# Reading an antibody interface on an SMI1/KNR4 family protein

The target is a bacterial protein of the SMI1/KNR4 family, possibly one domain of it.

Target sequence: MKLLNAKELYDTFEYPESFQKVVELNLIDYDLWYLMSNEQVLTRIEGLKNRYPNRKLIPFARRDDSDDIACFEIGKADKVEIIHDFTGVGYEQRKEFETFWDWFKSAIDEMVEYNE

The binder is an antibody Fv, starting from: VH: EVQLQESGPSLVKPSQTLSLTCSVTGDSDTIDYFSWIRKFPGNKLEYMGYISISGRTYYHPSLKSRISITRDTSKNQYYLQLNSVTTEDTATYYCASTRHDVWGAGTTVTVSS VL: DIVLTQSPATLSVTPGDSVSLSCRASQSDDNNTHWYQQKSHESPRLLIKYASDLLSGIPSRFSGSGSGTDFTLSINSVETEDFGMYFCQQLFKRRFTFGGGTKLEIK

Computed backbone of the complex, before any changes:
């Protein structure tokens, strides 16, 4: 799976090393959350630019059962922001995680909980 | 921009399999999640299940033994099969996108001898 | 499974009235409650996501509130095009459940 096209998205963006590690280990599909393909990221980022023009979001994962996506944002290091896409401007972000690892652990915990 | 349309028989006999097709037109550059929902006489809605972008399916527990949701990505079509129907399966059947803000017009199916 | 109880079953009002429709869940969700409108002979239309997030293109007279198990759809100054069925819906662990609906009708 080819995931690391960050320079084609924004010239100042680099994927966090934590995210790169997960991709290197081929940890792609967590049942409820899964990492987006490069094609899915590029398509989604064009929509995000139109819907939320004051933000520079880099989507990297999406839900299997909703429009929710997990994003990095330019200038926010490895913080992960959960975006309820297709809502009105100012209502799109409901949750955030201070680091990518915090989000990743939450995604795995949710997978376990849903399969009990 | 995305449009959904259900098609299939309007009349099915008890014990037969109900088969419906959801055809997707418009924005076809992504495969999305698609749901099947039905509305009974008396205005009750039941969520039947969905097929995810990865092709996994999730069904309402009461239907799990009789339902199948599949797709053909080359035709941009999504399918519902409901086995062993009874008169209680008489309803209007809808397909909807994962955002549930785009629905088909619905197709009414009557199960009667 | 989650049971969604909507009340009242029928609400008769005059255009211009303000109304509130109730949805009570048997289990707490994470505000994963959504509201739909369905007019006669039409498909359902999503109005509100996540209890309070108004979708683009939906009139501002609609609003949603609530958390935990109790959710409310409010319509300020009902207009004639607002009459029809209203459903709440929850997503809980991949299980989508609709409430029984509230019929909003002209008095």
């Amino acid at each position: 799976m080819k995931l690391l096209n960050a320079k084609e998205l924004y010239d100042t963006f680099e994927y966090p090393e934590s995210f790169q590690k997960v991709v290197e280990l081929n940890l792609i599909d967590y049942d409820l959350w899964y990492l987006m393909s490069n094609e899915q990221v590029l398509t989604r980022i064009e929509g995000l630019k139109n819907r939320y023009p004051n933000r520079k979001l880099i989507p990297f994962a999406r839900r299997d059962d909703s429009d929710d996506i997990a994003c990095f944002e330019i200038g926010k290091a490895d913080k992960v922001e959960i975006i309820h896409d297709f809502t009105g401007v100012g209502y799109e972000q409901r949750k955030e995680f201070e680091t990518f690892w915090d989000w990743f652990k939450s995604a795995i915990d949710e997978m376990v909980e849903y399969n009990e | 921009e995305v449009q959904l349309q259900e098609s299939g028989p309007s009349l099915v006999k008890p014990s037969q399999t109900l088969s419906l097709t959801c055809s997707v037109t418009g924005d076809s550059d992504t495969i999305d999640y698609f749901s099947w929902i039905r509305k009974f006489p008396g205005n009750k809605l039941e969520y039947m299940g969905y097929i995810s972008i990865s092709g996994r399916t999730y069904y309402h527990p009461s239907l799990k033994s009789r339902i199948s949701i599949t797709r053909d990505t080359s035709k941009n079509q999504y399918y519902l099969q409901l086995n062993s129907v009874t008169t209680e399966d008489t309803a209007t059947y809808y397909c909807a996108s994962t955002r549930h803000d785009v629905w088909g017009a619905g197709t009414t199916v009557t199960v009667s001898s | 499974d989650i049971v969604l109880t909507q009340s009242p079953a029928t609400l008769s009002v005059t255009p211009g009235d303000s109304v509130s429709l109730s949805c009570r869940a048997s289990q707490s969700d994470d505000n994963n409650t959504h509201w739909y409108q369905q007019k006669s002979h039409e498909s359902p239309r999503l109005l509100i996501k996540y209890a309070s997030d108004l979708l683009s293109g939906i009139p501002s007279r609609f609003s949603g509130s609530g958390s935990g198990t109790d959710f409310t759809l409010s319509i300020n100054s009902v207009e004639t095009e607002d009459f029809g069925m209203y459903f709440c819906q929850q997503l809980f662990k991949r299980r989508f459940t609709f409430g029984g609906g509230t019929k909003l009708e002209i008095k």

The site spans loops rich in aspartate, including Asp29, Asp31, Asp64, Asp65, Asp67 and Asp68, along with neighbouring strands and helices. Binder residues carry H: for the heavy chain or L: for the light chain, and target residues have no prefix. Numbering is sequential along each chain.

Every structure and every effect on binding here comes from computation rather than experiment. Each mutant is built on, and compared with, the best design so far, called the current lead.

## H:S52Y and L:S52D

Tighter or looser binding after H:S52Y and L:S52D?

Prediction: Looser, though the mutant's pose is uncertain.

H:Ser52, in CDR-H2, hydrogen-bonds to Asp64, while L:Ser52 has no stable partner. A bulky tyrosine may crowd the first position, and an added aspartate may suit an acidic site poorly, but without a reliable pose both explanations are guesses. The starting design stays the lead.

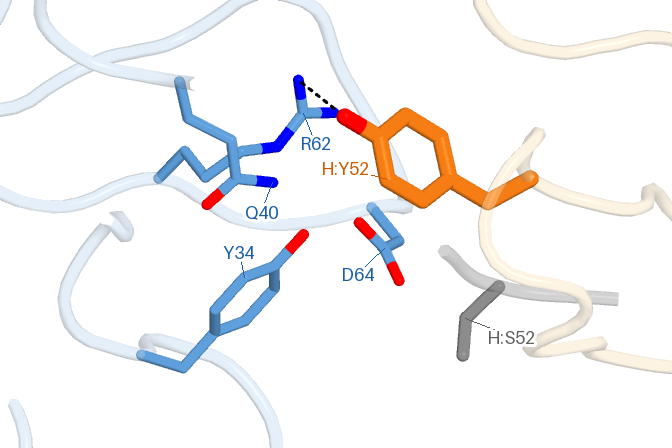
H:S52Y is shown near Tyr34, Gln40, Arg62 and Asp64, with the old side chain gray, the new one orange and target residues blue. Dashes in these pictures mark polar contacts in a single prediction; some don't hold up in repeat predictions, and the text doesn't count them.

## H:S54L and H:R56H

Would the mutant with H:S54L and H:R56H bind better or worse than the current lead?

Prediction: Worse, again without a trustworthy pose.

In CDR-H2, H:Ser54 only grazes Asp64, but H:Arg56 forms salt bridges with Asp29, Asp31 and Asp64. Histidine is shorter and mostly uncharged, so it probably cannot replace them. Neither swap is kept.

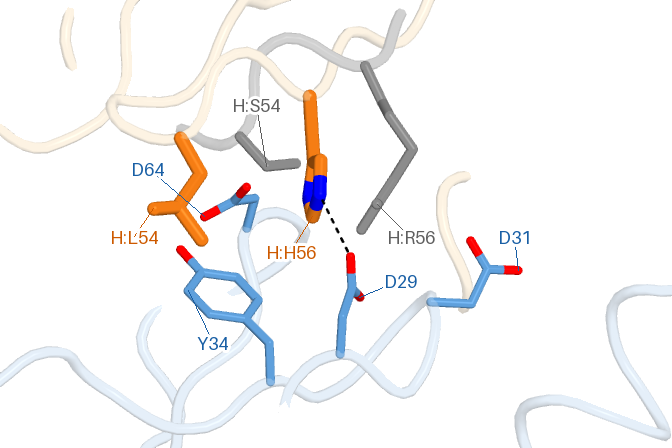
H:R56H and H:S54L are shown with Asp29, Asp31, Tyr34 and Asp64.

## H:I53F and H:R56T

What do H:I53F and H:R56T do to affinity for the target?

Prediction: They reduce it.

H:Thr56 merely brushes Asp64, giving up the arginine's salt bridges, and nearby H:Tyr58 loses its hydrogen bond to Asp31. H:Phe53, like the isoleucine it replaces, makes only glancing contact. The missing positive charge is the likelier cause, and the lead is unchanged.

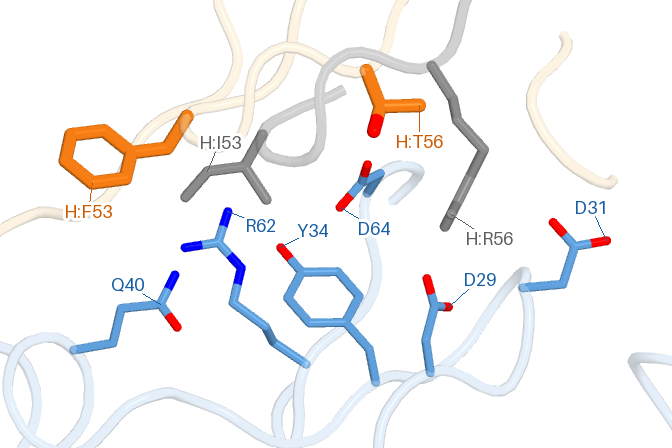
H:R56T and H:I53F are shown with Asp29, Asp31, Tyr34, Gln40, Arg62 and Asp64.

## H:I53F and L:K93L

True or false: compared with the current lead, H:I53F with L:K93L changes binding very little.

Prediction: False; binding improves.

This time H:Phe53 rests against Tyr34 and Arg62. In CDR-L3, L:Leu93 gives up the lysine's salt bridge to Glu113 but still packs against Glu113 and Tyr114, and also reaches Glu110. Exposed salt bridges often contribute little, so nonpolar contact may be a fair trade. Both swaps are carried forward, with the credit undivided.

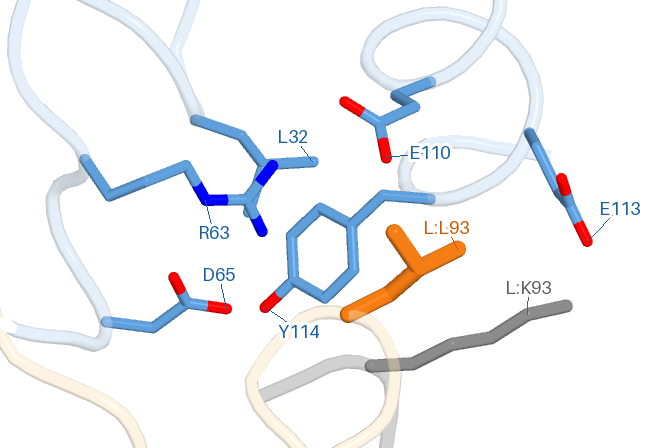
L:K93L is shown with Leu32, Arg63, Asp65, Glu110, Glu113 and Tyr114.

## H:T30A and H:Y33N

Do H:T30A and H:Y33N turn the current lead into a better or a worse binder?

Prediction: A better binder.

Both lie in CDR-H1. H:Ala30 settles against Phe86, which threonine only skimmed. H:Tyr33 leans on Asp65 and Ser66, whereas H:Asn33 hydrogen-bonds to the backbone of Asp64. Smaller side chains may let the loop fit more closely, although H:Phe53 loses its packing on Tyr34. This mutant becomes the current lead.

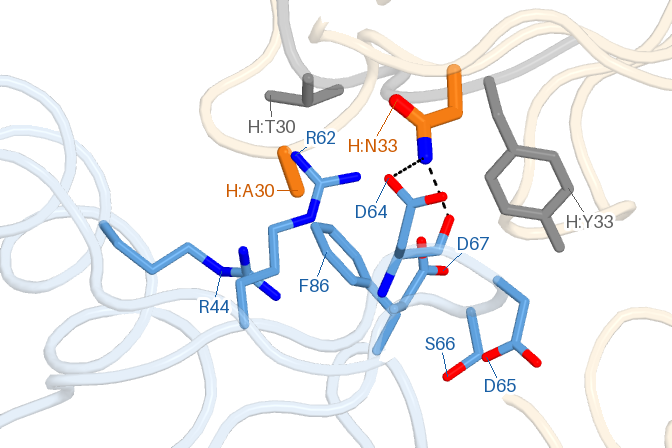
H:Y33N and H:T30A are shown with Arg44, Arg62, Asp64, Asp65, Ser66, Asp67 and Phe86.

## H:Y58N, H:T98H and H:R99Y

Tighter or looser binding after H:Y58N, H:T98H and H:R99Y?

Prediction: Looser.

In CDR-H3, H:Tyr99 adds contacts with Arg44 and Arg62 but forfeits the arginine's salt bridge to Asp67, while H:His98 stays as peripheral as threonine. H:Asn58 loses the tyrosine's packing against Tyr114. The losses apparently outweigh the gains, and all three swaps are dropped.

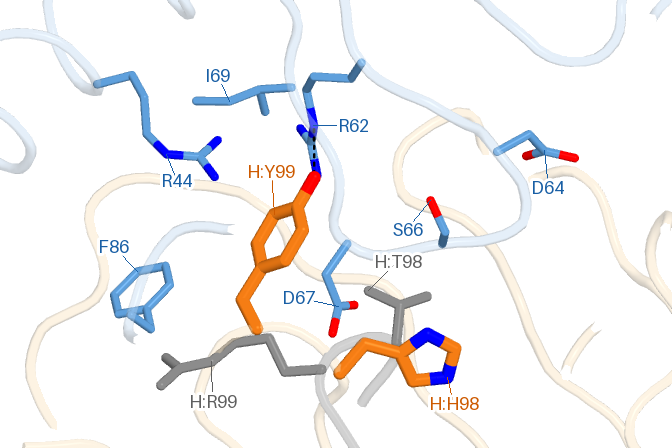
H:R99Y and H:T98H are shown with Arg44, Arg62, Asp64, Ser66, Asp67, Ile69 and Phe86.

## H:R56K and L:L91N

Would the mutant with H:R56K and L:L91N bind better or worse than the current lead?

Prediction: Worse.

H:Lys56 keeps the salt bridge to Asp29, adds one to Asp31 and hydrogen-bonds to Tyr34, so its contacts do not explain the decline. The cost may lie elsewhere: L:Asn91 loses most of the leucine's contact with Asp65, and H:Arg99 no longer pairs with Asp67. The lead stands.

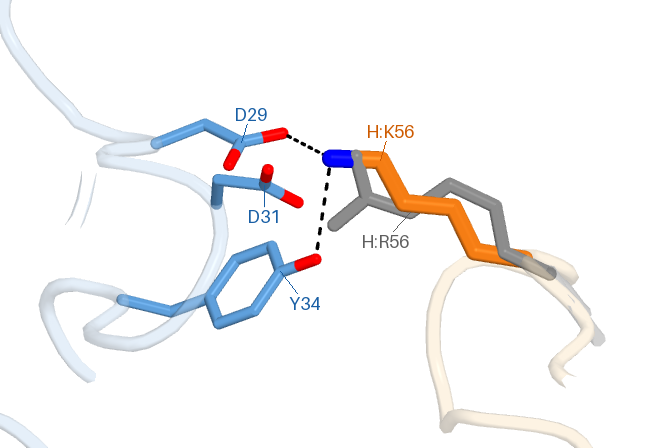
H:R56K is shown with Asp29, Asp31 and Tyr34.

## H:S54L, H:D101T and L:D53S

What do H:S54L, H:D101T and L:D53S do to affinity?

Prediction: They raise it.

H:Leu54 packs against Tyr34, where serine had no lasting contact. In CDR-L2, the aspartate lay against Thr87 and Tyr91; L:Ser53 stays on Tyr91 and hydrogen-bonds to its backbone. H:101 has no steady partner before or after, though shedding two negative charges may help near an acidic surface.

All three swaps enter the current lead. H:S54L fared poorly alongside H:R56H, which shows how hard it is to judge one swap from a combination.

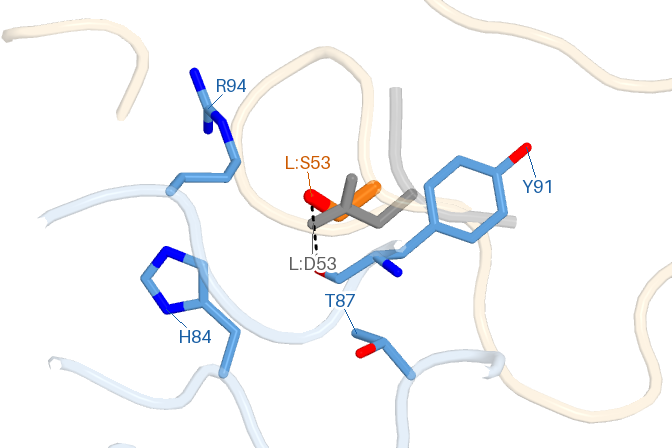
L:D53S is shown with the target's His84, Thr87, Tyr91 and Arg94.

## L:F92L and L:R94G

True or false: L:F92L with L:R94G changes binding very little.

Prediction: False; binding deteriorates.

L:Arg94, in CDR-L3, forms salt bridges with Asp31 and Asp64 and packs against Leu32 and Tyr114, among others. Glycine retains only a backbone hydrogen bond to Asp65. L:Leu92 loses just a faint contact with Glu113, so removing the arginine probably matters more. Both swaps are discarded.

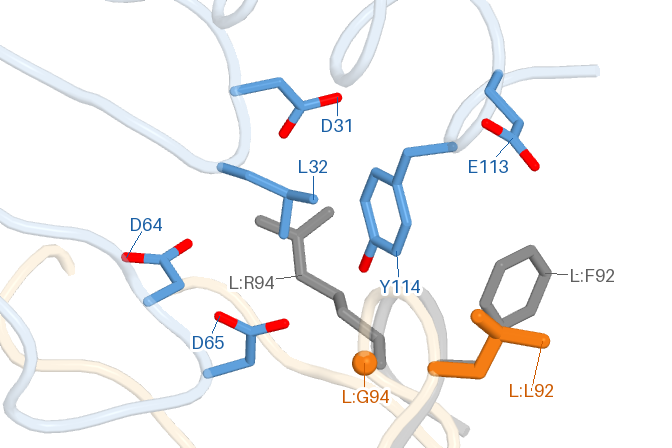
L:R94G and L:F92L are shown with Asp31, Leu32, Asp64, Asp65, Glu113 and Tyr114.

## H:D29W and L:S53F

Do H:D29W and L:S53F make a better or a worse binder?

Prediction: A worse binder.

H:Asp29 forms salt bridges with Arg44 and Arg51, a basic patch where negative charge seems welcome despite nearby Asp85. Tryptophan finds no stable contact there. L:Phe53 spreads across Thr87, Gly88 and Tyr91 but lacks the serine's hydrogen bond. The lead stays as it is.

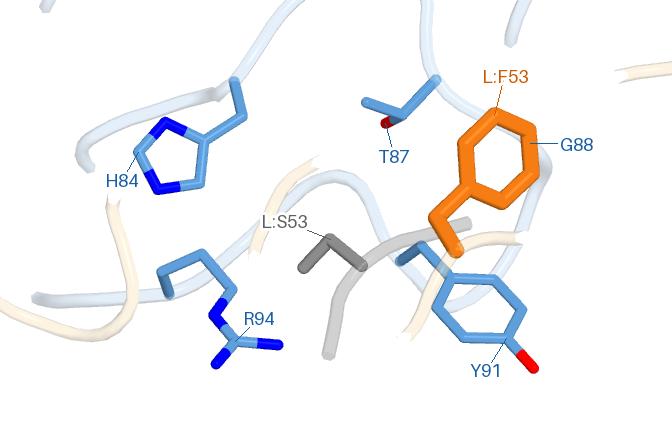
L:S53F is shown with the target's His84, Thr87, Gly88, Tyr91 and Arg94.

## H:N33Y and L:Y50W

Tighter or looser binding after H:N33Y and L:Y50W?

Prediction: Much looser.

Restoring H:Tyr33 trades the asparagine's hydrogen bonds to Asp64 for packing on Asp65 and Ser66. In CDR-L2, L:Trp50 still hydrogen-bonds to Asp68 and adds a bond to His84, but loses contact with the target's Arg94. The reversion is a plausible culprit, though the larger ring may contribute. Neither swap is kept.

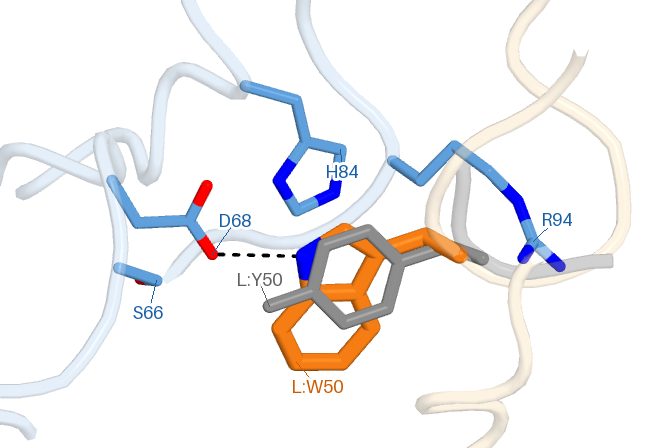
L:Y50W is shown with the target's Ser66, Asp68, His84 and Arg94.

## L:Y50N and L:R94Y

Would the mutant with L:Y50N and L:R94Y bind better or worse than the current lead?

Prediction: Far worse.

L:Asn50 contacts His84 but no longer reaches Asp68 or the target's Arg94. L:Tyr94 preserves much of the arginine's packing and hydrogen-bonds to Asp64, yet cannot form salt bridges. Filling the space without the charge may not be enough. The lead holds.

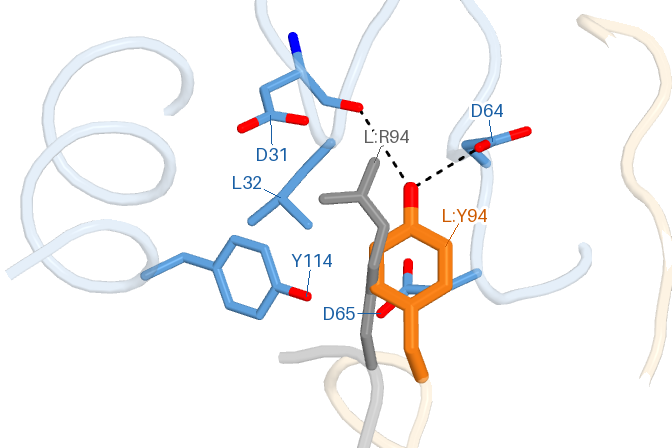
L:R94Y is shown with Asp31, Leu32, Asp64, Asp65 and Tyr114.

## H:I31Q, H:N33R and H:L54I

What do H:I31Q, H:N33R and H:L54I do to affinity?

Prediction: They reduce it.

H:Gln31 loses the isoleucine's packing on Gln40 and Arg62. H:Arg33 abandons Asp64 for Asp65 and Ser66, and forms no salt bridge despite its acidic surroundings. H:Ile54 meets Tyr34 as leucine does, so the trouble probably lies in CDR-H1. None of these swaps is retained.

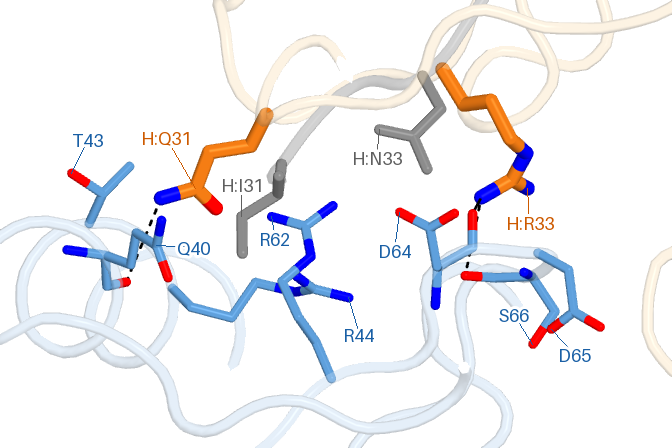
H:N33R and H:I31Q are shown with Gln40, Thr43, Arg44, Arg62, Asp64, Asp65 and Ser66.

## H:Y50D and H:L54W

True or false: H:Y50D with H:L54W changes binding very little.

Prediction: False; binding deteriorates.

H:Tyr50 packs against Asp64 and hydrogen-bonds to it. The shorter aspartate does neither and may be repelled. H:Trp54 still rests on Tyr34, but L:Arg94 loses its hold on Asp31, suggesting that the disturbance spreads. The lead is unchanged.

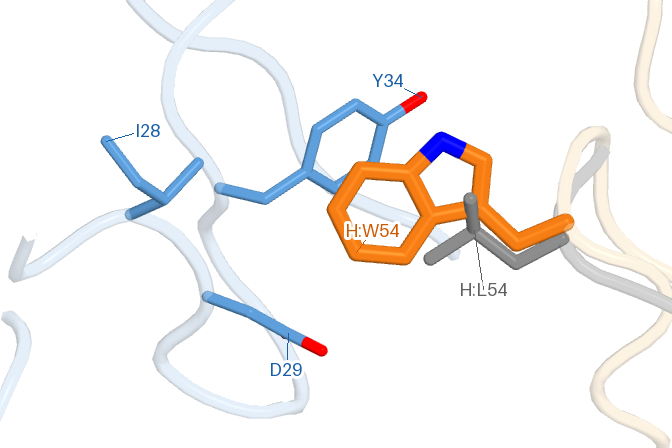
H:L54W is shown with the target's Ile28, Asp29 and Tyr34.

## L:S56W, L:R94G and L:F96W

Do L:S56W, L:R94G and L:F96W make a better or a worse binder?

Prediction: A much worse binder.

L:Gly94 again gives up the arginine's salt bridges and packing, and L:Trp96 only grazes Asp65, where phenylalanine fits closely. L:Trp56 keeps the backbone hydrogen bond to Phe86 and gains Gly88 and Val89, apparently too little to compensate. All three swaps are dropped.

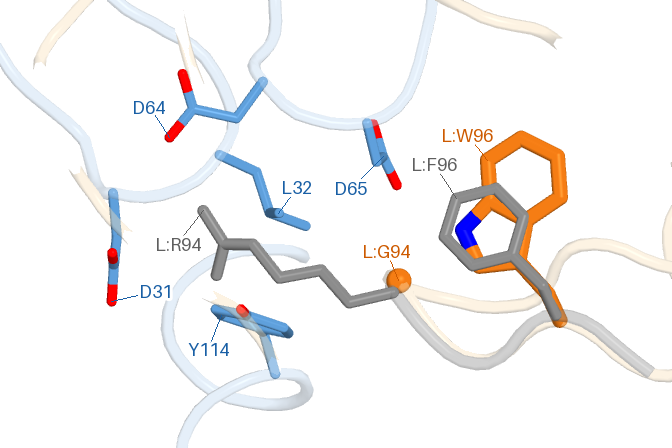
L:R94G and L:F96W are shown with Asp31, Leu32, Asp64, Asp65 and Tyr114.

## H:Y50I, L:S53P and L:L55I

Tighter or looser binding after H:Y50I, L:S53P and L:L55I?

Prediction: Much looser.

H:Ile50 has no hydroxyl to offer Asp64, and H:Asn33 also loses its bond to that side chain. L:Pro53 stays against Tyr91 without the serine's hydrogen bond, while L:Ile55 loses the leucine's light contact with Phe86, Thr87 and Gly88. Weakening both regions together may explain the large drop. The lead is retained.

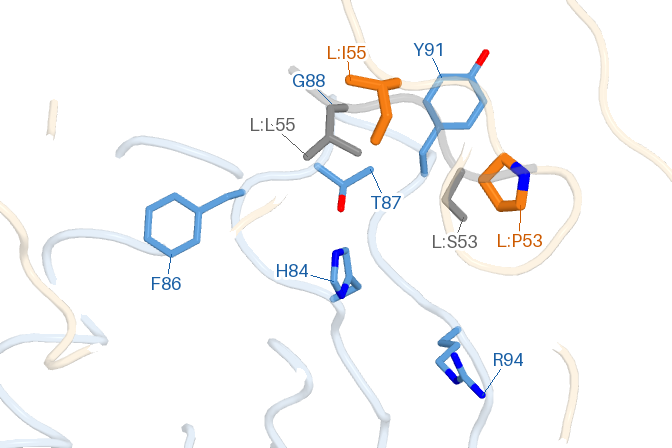
L:S53P and L:L55I are shown with the target's His84, Phe86, Thr87, Gly88, Tyr91 and Arg94.

## What this target wants

The best design carries H:T30A, H:Y33N, H:I53F, H:S54L, H:D101T, L:D53S and L:K93L. It is predicted to bind far better than the start, with a confidently modelled interface.

Its sequence is: VH: EVQLQESGPSLVKPSQTLSLTCSVTGDSDAIDNFSWIRKFPGNKLEYMGYISFLGRTYYHPSLKSRISITRDTSKNQYYLQLNSVTTEDTATYYCASTRHTVWGAGTTVTVSS VL: DIVLTQSPATLSVTPGDSVSLSCRASQSDDNNTHWYQQKSHESPRLLIKYASSLLSGIPSRFSGSGSGTDFTLSINSVETEDFGMYFCQQLFLRRFTFGGGTKLEIK

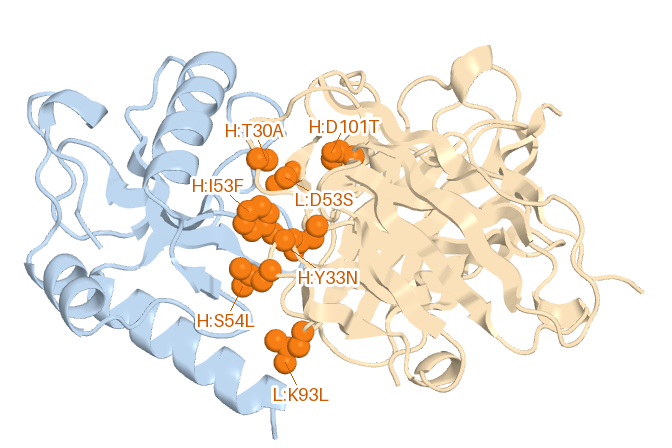
The final complex is shown with the target pale blue, the binder pale orange and side chains that differ from the start as orange spheres.

The predictions favor charge matched to the local surface: L:Arg94 at Asp31 and Asp64, H:Arg56 at Asp29, H:Arg99 and L:Lys49 near Asp67, and acidic H:Asp29 at Arg44 and Arg51.

They also favor hydrogen-bond donors of the right reach: H:Asn33 and H:Tyr50 for Asp64, L:Tyr50 for Asp68, and L:Ser53 for the Tyr91 backbone. Nonpolar side chains complete the modelled fit, with H:Ala30 on Phe86, H:Ile31 on Gln40 and Arg62, H:Leu54 on Tyr34, L:Leu91 and L:Phe96 on Asp65, and L:Leu93 on Glu113 and Tyr114.

The predictions argue against removing those arginines, putting an acid at H:50, or placing bulky residues at H:33 and L:53. Because every mutant combines swaps, each preference remains an inference.